# Nanobody swaps against a STAS domain protein

The binder covers a mostly helical surface of a STAS domain-containing protein from a Gammaproteobacteria bacterium, where hydrophobic side chains lie among arginines and glutamates.

Target: MSEAQLQEEGRSLKISGDLNRETVPDLMRQLEARLQQHPGEKICINLQAVTRSDSAGLALLVECRRLMRLQQGSLCFEGLPEQMQHMAQISGLTDFLR

Starting nanobody: QVQLQESGGGLVQAGGSLRLSCAASGSFFRIFRMGWYRQAPGKQRELVAHSYLEAFTDYADSVKGRFTISRDNAKNTVYLQMNSLKPEDTAVYYCNAGVLTPSGGDYDYWGQGTQVTVSS

Computed backbone of the complex, before any changes:
């Protein structure tokens, strides 16, 4: 059974748990709702507590970045796990997670 | 520039099925997300389904179990298989694509829409 959570910590968002096709769709809806409340802002997402991720987790991060850019804001990612960095390289998406 | 071409809409009786297609053409690095939205008369446009690369799909609650999104990346085409159609599924269905560029730009593109009408 996969688990993942989104927590708001002050002006930052924290994602924890396993990121996969079972957990990511609900996280995406939660993140979209939160990010839409911050047009034009810079929001940081902390990923240190992500325990496992597959390509669904990577897609989540890229889409969140896209959402913020479309509303004139930006995302920063903190604590991006080495596993996810490697997947981004293999997928040609490294520049889209900066 | 990306152009989206929808097809497959039409008139169908309740309980029936339709398959929508949307083909993307043009110049882009990668189509990251493809999906479908719909808008009924007098209502706001709403998400129906998204497909994010080969990673995951997402569906509106009202269509789960009845609609299936699928994707042919070689053809840059997304499909929406709509089963067990209901009159409340009547709407214009719009194809949407989230596109990535080599310079890191993000762009969204929309098709012109295809009408789906479900009669009782």
């Amino acid at each position: 059974m996969s688990e993942a959570q989104l927590q708001e910590e002050g002006r930052s968002l924290k994602i924890s748990g396993d990121l996969n096709r079972e957990t990511v769709p609900d996280l995406m809806r939660q993140l979209e709702a939160r990010l839409q409340q911050h047009p034009g802002e810079k929001i940081c997402i902390n990923l240190q507590a992500v325990t496992r991720s597959d390509s669904a987790g990577l897609a989540l991060l890229v889409e969140c970045r896209r959402l913020m850019r479309l509303q004139q804001g930006s995302l920063c990612f903190e604590g991006l796990p080495e596993q996810m960095q490697h997947m981004a390289q293999i997928s040609g998406l490294t520049d889209f997670l900066r | 520039q990306v152009q989206l071409q929808e097809s497959g809409g039409g008139l169908v009786q309740a309980g029936g099925s339709l398959r929508l297609s949307c083909a993307a053409s043009g110049s882009f690095f990668r189509i990251f997300r493809m999906g479908w939205y719909r808008q009924a008369p007098g209502k706001q446009r709403e998400l129906v389904a998204h497909s994010y690369l080969e990673a995951f799909t997402d569906y509106a609650d009202s269509v789960k179990g009845r609609f299936t999104i699928s994707r042919d990346n070689a053809k840059n085409t997304v499909y929406l298989q709509m089963n067990s159609l209901k009159p409340e599924d009547t709407a214009v269905y719009y194809c949407n694509a989230g596109v990535l560029t080599p310079s890191g730009g993000d762009y969204d593109y929309w098709g012109q829409g295809t009408q789906v009408t479900v009669s009782s």

Numbering is sequential along each chain rather than by antibody convention. All three binding loops, CDR1 to CDR3, touch the target. Every structure and outcome here is predicted, not measured. Each round is compared with the baseline, the best design so far.

## Round 1: R30K + Y52Q

Does R30K + Y52Q improve binding?

Result: No, predicted binding is worse. In the baseline, CDR1's Arg30 hydrogen-bonds to the backbone of target Ser91, and CDR2's Tyr52 rests against target Glu63. The variant cannot be placed reliably, and neither swap can be singled out.

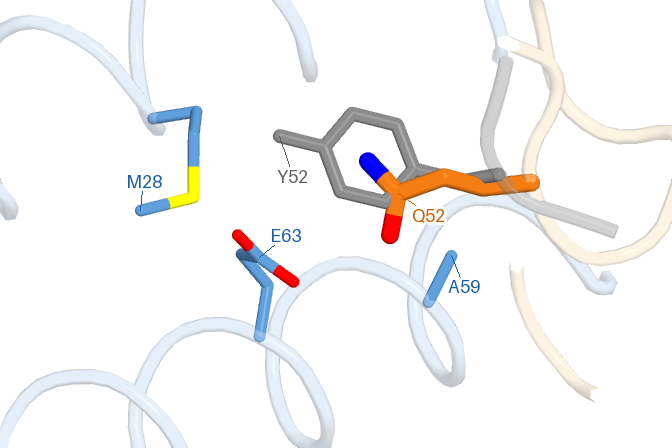
Y52Q near target Met28, Ala59 and Glu63, with the old side chain gray, the new orange and target residues blue. Here and below, any dashes link polar atoms that lie close in one sampled model; the text follows the consensus of the predictions, so the two can differ.

## Round 2: R33Y

How would a binder carrying R33Y fare?

Result: Likely worse than the baseline. CDR1's Arg33 forms a salt bridge with target Glu63, despite nearby target Arg66. Tyrosine yields no dependable complex, suggesting that the bridge outweighs the like-charge repulsion.

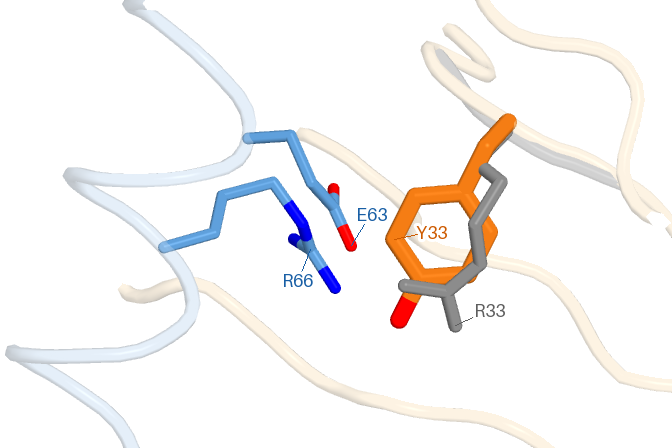
R33Y laid onto the baseline's pose, near target Glu63 and Arg66.

## Round 3: Y52L + G104A

With Y52L + G104A, is binding tightened or loosened?

Result: Loosened, by prediction. The ring against target Glu63 goes, and CDR3's Gly104, whose backbone hydrogen-bonds to target Arg65 and Arg69, gains a methyl group. Docking becomes uncertain, and either swap could be responsible.

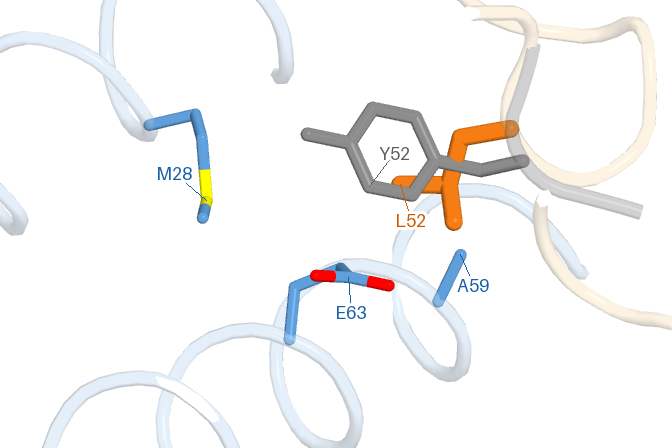
Y52L near target Met28, Ala59 and Glu63.

## Round 4: E54D

How does E54D alter the interaction?

Result: The predicted interaction is greatly enhanced, and E54D joins the baseline. CDR2's Glu54 only grazes target Arg21. After the swap, the backbones of binder Asp54 and Ala55 hydrogen-bond to it, and binder Arg30 meets target Leu93. The shorter side chain keeps its charge and may let the loop settle closer.

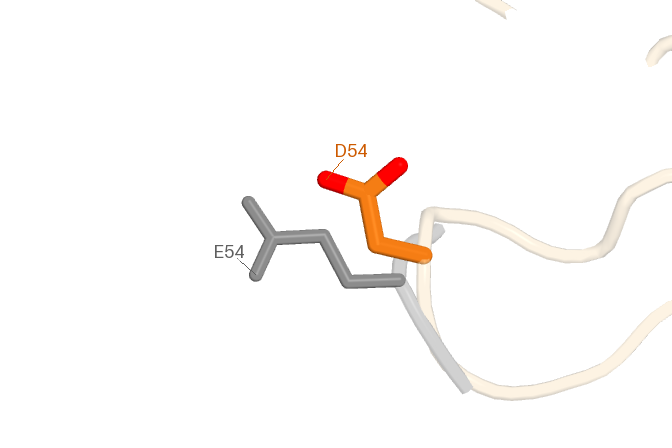
E54D, with no target residue close enough to draw.

## Round 5: F56A + G98V

Does F56A + G98V strengthen binding?

Result: No, predicted binding is far worse. CDR2's Phe56 nestles against target Val24, Pro25, Ala56 and Ala59, whereas alanine holds no lasting contact. CDR3's Val98 meets target Arg66, which glycine only brushes, but the binder shifts and loses its hydrogen bonds to target Arg21. The swaps' effects cannot be separated.

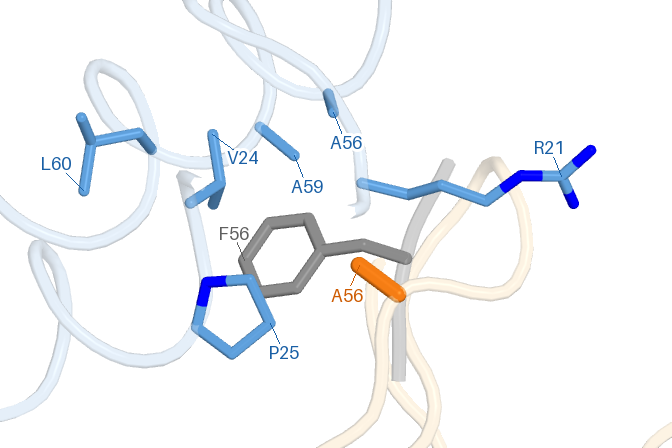
F56A near target Val24, Pro25, Ala56 and Ala59.

## Round 6: Y52A

How would the binder fare with Y52A?

Result: Likely far worse than the baseline. Alanine removes the ring lying against target Glu63, and no convincing complex emerges. This lone swap suggests that binder Tyr52 is an important support.

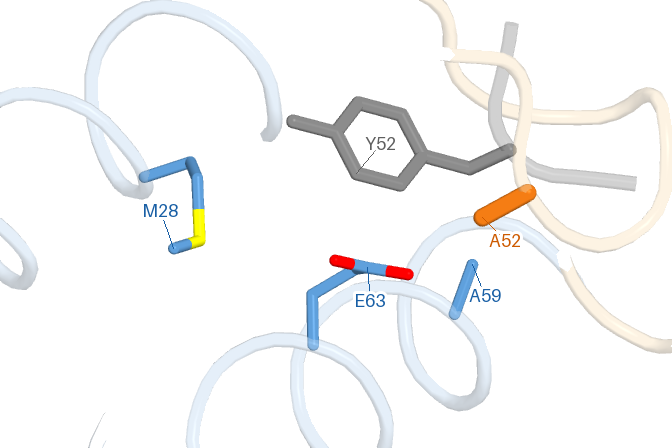
Y52A beside target Met28, Ala59 and Glu63.

## Round 7: Y52N

Does Y52N tighten or loosen binding?

Result: Modelled binding loosens greatly, with no reliable placement. Asparagine is polar but apparently cannot replace tyrosine's broad surface against target Glu63.

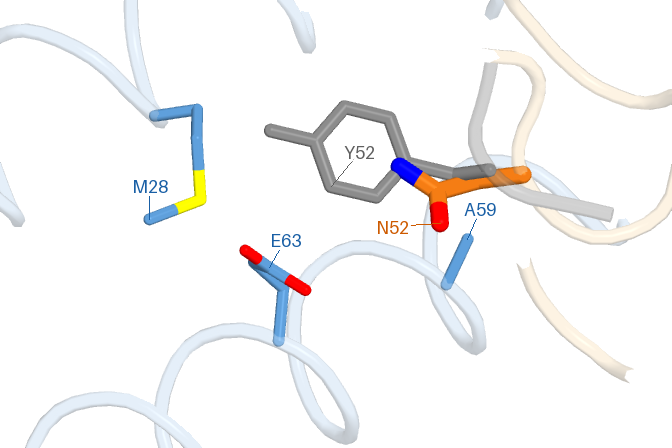
Y52N beside target Met28, Ala59 and Glu63.

## Round 8: R30S + Y52L

What does R30S + Y52L do to the interaction?

Result: The predicted interaction is greatly diminished. The swaps replace binder Arg30, which touches target Ser91 and Leu93, and the tyrosine against target Glu63. The resulting complex is too uncertain to show which loss matters more.

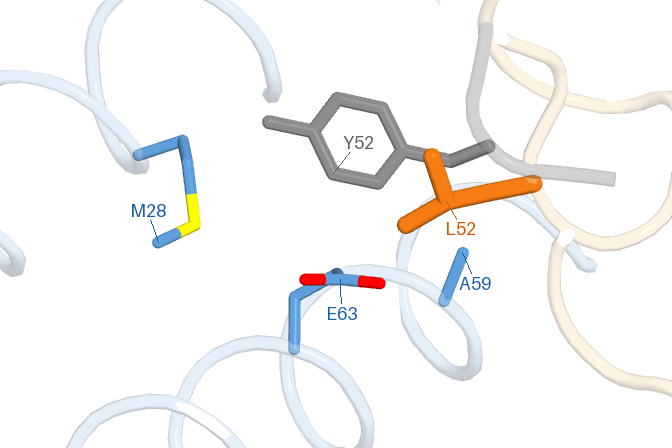
Y52L with target Met28, Ala59 and Glu63.

## Round 9: F56E

Does F56E make the nanobody bind better?

Result: No, it is predicted to bind far worse and finds no settled position. Glutamate brings charge where phenylalanine covers target Val24, Pro25, Ala56 and Ala59. That nonpolar patch probably cannot compensate for stripping water from a carboxylate.

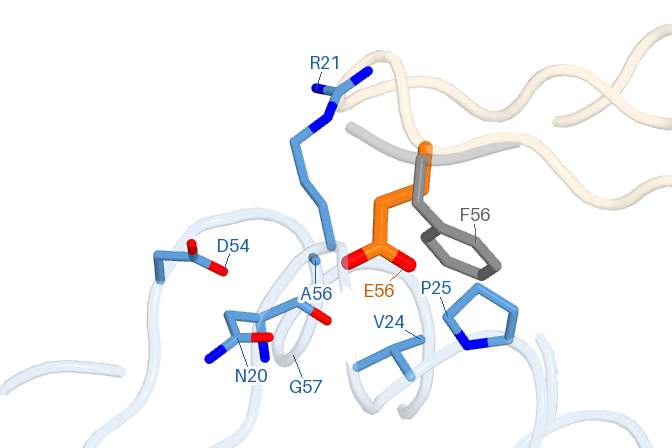
F56E laid onto the baseline's pose, near target Arg21, Val24, Pro25 and Ala56.

## Round 10: G104D

Were the binder to carry G104D, how would it fare?

Result: Likely worse than the baseline. Binder Gly104's backbone hydrogen-bonds to target Arg69. Aspartate, despite its complementary charge, keeps no stable contact, and binder Arg30 leaves target Leu93. The loop may need glycine's flexibility.

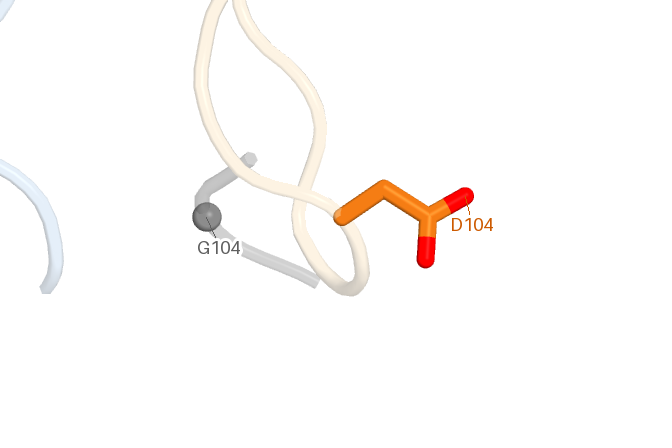
G104D, with the old binder laid onto the new pose and no target residue close enough to draw.

## Round 11: D108A

With D108A, is binding tighter or looser?

Result: Far looser, as modelled. CDR3's Asp108 forms a salt bridge with target Arg66, which alanine cannot do. Docking becomes unreliable, suggesting that this charge pair anchors the loop.

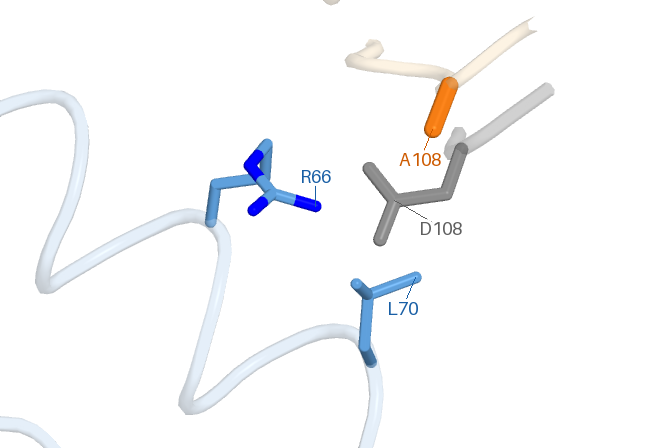
D108A near target Arg66 and Leu70.

## Round 12: D106L

How does D106L change the interaction?

Result: The computed interaction is sharply diminished. CDR3's Asp106 forms salt bridges with target Arg65 and Arg69 and lies against target Arg66. Leucine gives no trustworthy complex, probably because it leaves this positive cluster without a key partner.

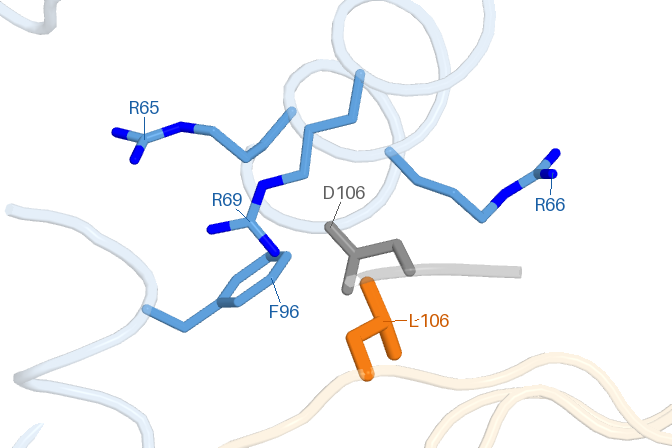
D106L near target Arg65, Arg66, Arg69 and Phe96.

## Round 13: F56V

Does F56V help binding?

Result: No, predicted binding falls steeply, and the binder's placement is unclear. Valine is hydrophobic but probably too short to span target Val24, Pro25, Ala56 and Ala59 as phenylalanine does.

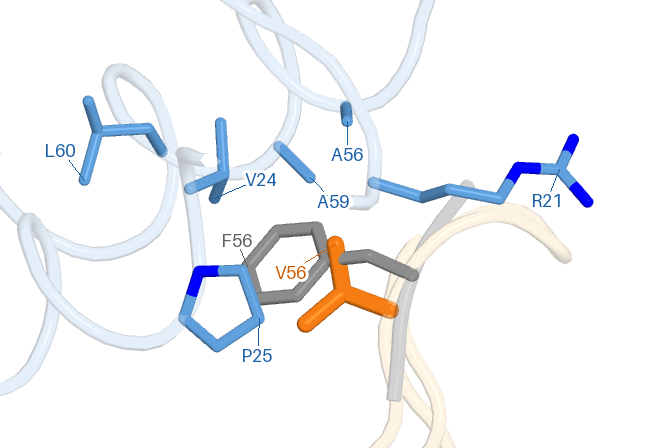
F56V beside target Val24, Pro25, Ala56 and Ala59.

## Round 14: F56Y

How would F56Y compare with the baseline?

Result: Likely far worse. Tyrosine keeps phenylalanine's contacts and adds target Arg21. Elsewhere, binder Phe29, Arg30 and Leu100 lose touch with target Phe96, Leu93 and Arg66, respectively. Accommodating the hydroxyl may unsettle the wider interface.

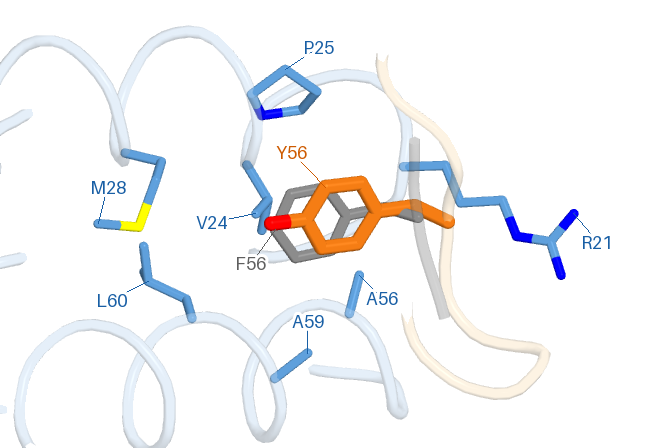
F56Y among target Arg21, Val24, Pro25, Ala56 and Ala59.

## Round 15: F32S

With F32S, is binding tightened or loosened?

Result: Greatly tightened, by prediction, so F32S joins the baseline. CDR1's Phe32 lies against target Ala59, Val62 and Glu63, while serine hydrogen-bonds to that glutamate. Binder Arg33, Tyr52 and Leu53 also gain packing against target Glu63, Met28 and Ala59, respectively. A small polar residue seems to suit the acid while making room for its neighbors.

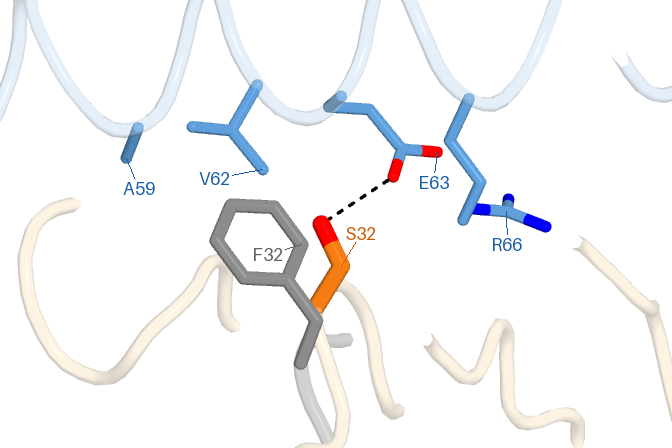
F32S near target Ala59, Val62, Glu63 and Arg66.

## Round 16: Y52P

How does Y52P affect the interaction?

Result: The modelled interaction is greatly diminished. Proline keeps tyrosine's contact with target Glu63 but loses target Met28. Binder Ser32 loses its hydrogen bond, binder Phe29 leaves target Phe96, and binder Arg33 shifts its packing from target Glu63 to Arg66. The tyrosine may therefore help position CDR1.

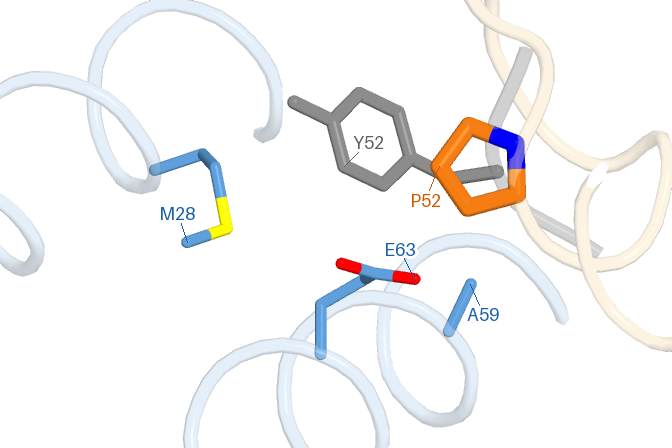
Y52P near target Met28, Ala59 and Glu63.

## Round 17: L53F + P102G

Does L53F + P102G improve binding?

Result: Yes, predicted binding goes up, and both swaps join the baseline. CDR2's Phe53 keeps leucine's contacts with target Ala59 and Val62 and also reaches target Leu93. Binder Ala55 and Asp58 gain packing against target Ala56 and Arg29, respectively. CDR3 position 102 has no persistent contact before or after. Fuller hydrophobic packing is a plausible cause, but neither swap is tested alone.

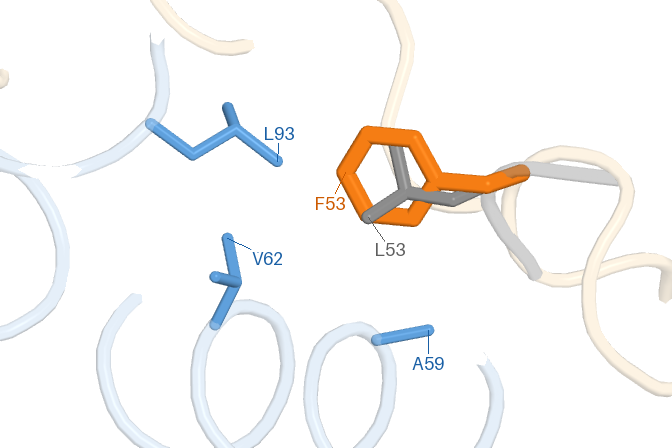
L53F near target Ala59, Val62 and Leu93.

## Round 18: F53W + V99W

How would a binder with F53W + V99W fare?

Result: Likely far worse than the baseline. Binder Phe53 fits against target Ala59, Val62 and Leu93, while CDR3's Val99 only skims target Arg66. With both tryptophans, no credible complex emerges. Either could crowd the interface.

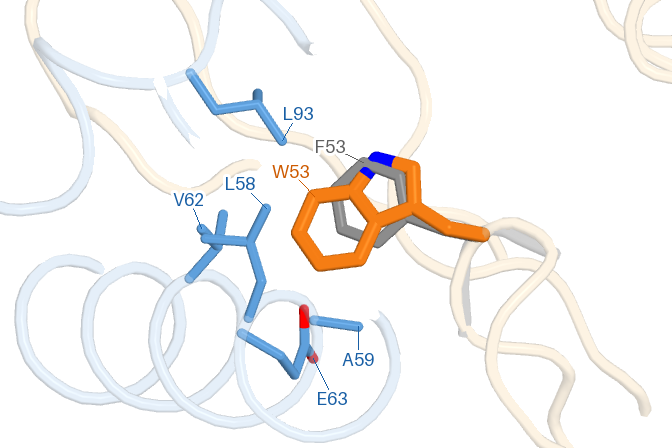
F53W laid onto the baseline's pose, near target Ala59, Val62 and Leu93.

## Round 19: F56W

Does F56W tighten or loosen binding?

Result: Predicted binding loosens greatly. Tryptophan keeps phenylalanine's nonpolar contacts, now including target Met28 and Leu60, but loses target Arg21. Binder Arg33 loses its salt bridge with target Glu32, and binder Tyr52 and Ala55 leave target Met28 and Ser55, respectively. The larger ring may displace its neighbors.

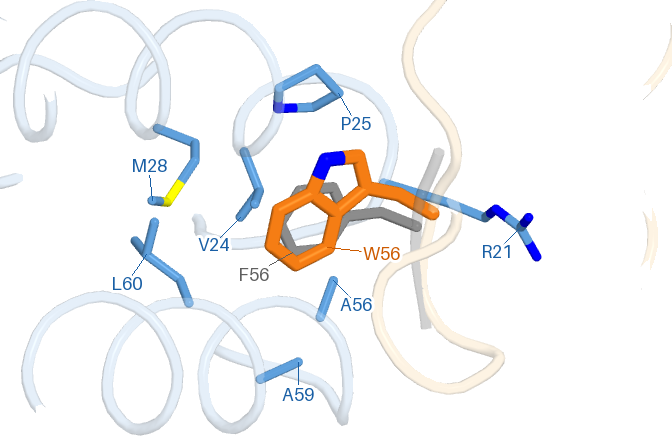
F56W among target Arg21, Val24, Pro25, Met28, Ala56, Ala59 and Leu60.

## The final design: F32S + L53F + E54D + P102G

The best design comes from round 17. Its interface is modelled with confidence, and it is predicted to bind far better than the start.

Final nanobody: QVQLQESGGGLVQAGGSLRLSCAASGSFFRISRMGWYRQAPGKQRELVAHSYFDAFTDYADSVKGRFTISRDNAKNTVYLQMNSLKPEDTAVYYCNAGVLTGSGGDYDYWGQGTQVTVSS

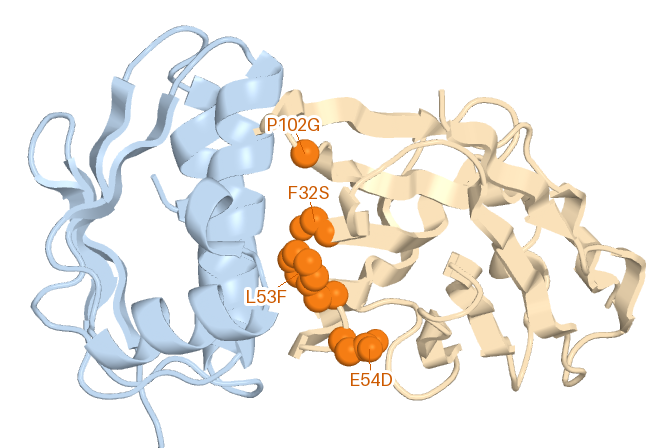
The final complex, with the target pale blue, the binder pale orange and side chains that differ from the start as orange spheres.

## What this target wants

The predictions favor closely fitted aromatics in CDR2: Phe56 on the patch around target Val24 and Pro25, and Tyr52 against target Met28 and Glu63. Binder Phe53 appears to suit target Ala59, Val62 and Leu93, though its evidence is shared with P102G.

They also favor short polar side chains nearby: binder Ser32 for target Glu63, and binder Asp54, whose backbone meets target Arg21. Complementary charges complete the interface, pairing binder Arg33 with target Glu32 and Glu63, and binder Asp58, Asp106 and Asp108 with target Arg29, Arg69 and Arg66, respectively.

On the binder, the predictions argue against replacing Tyr52, removing the charges at 33, 106 or 108, putting aspartate at 104, or making Phe56 smaller, larger or more polar.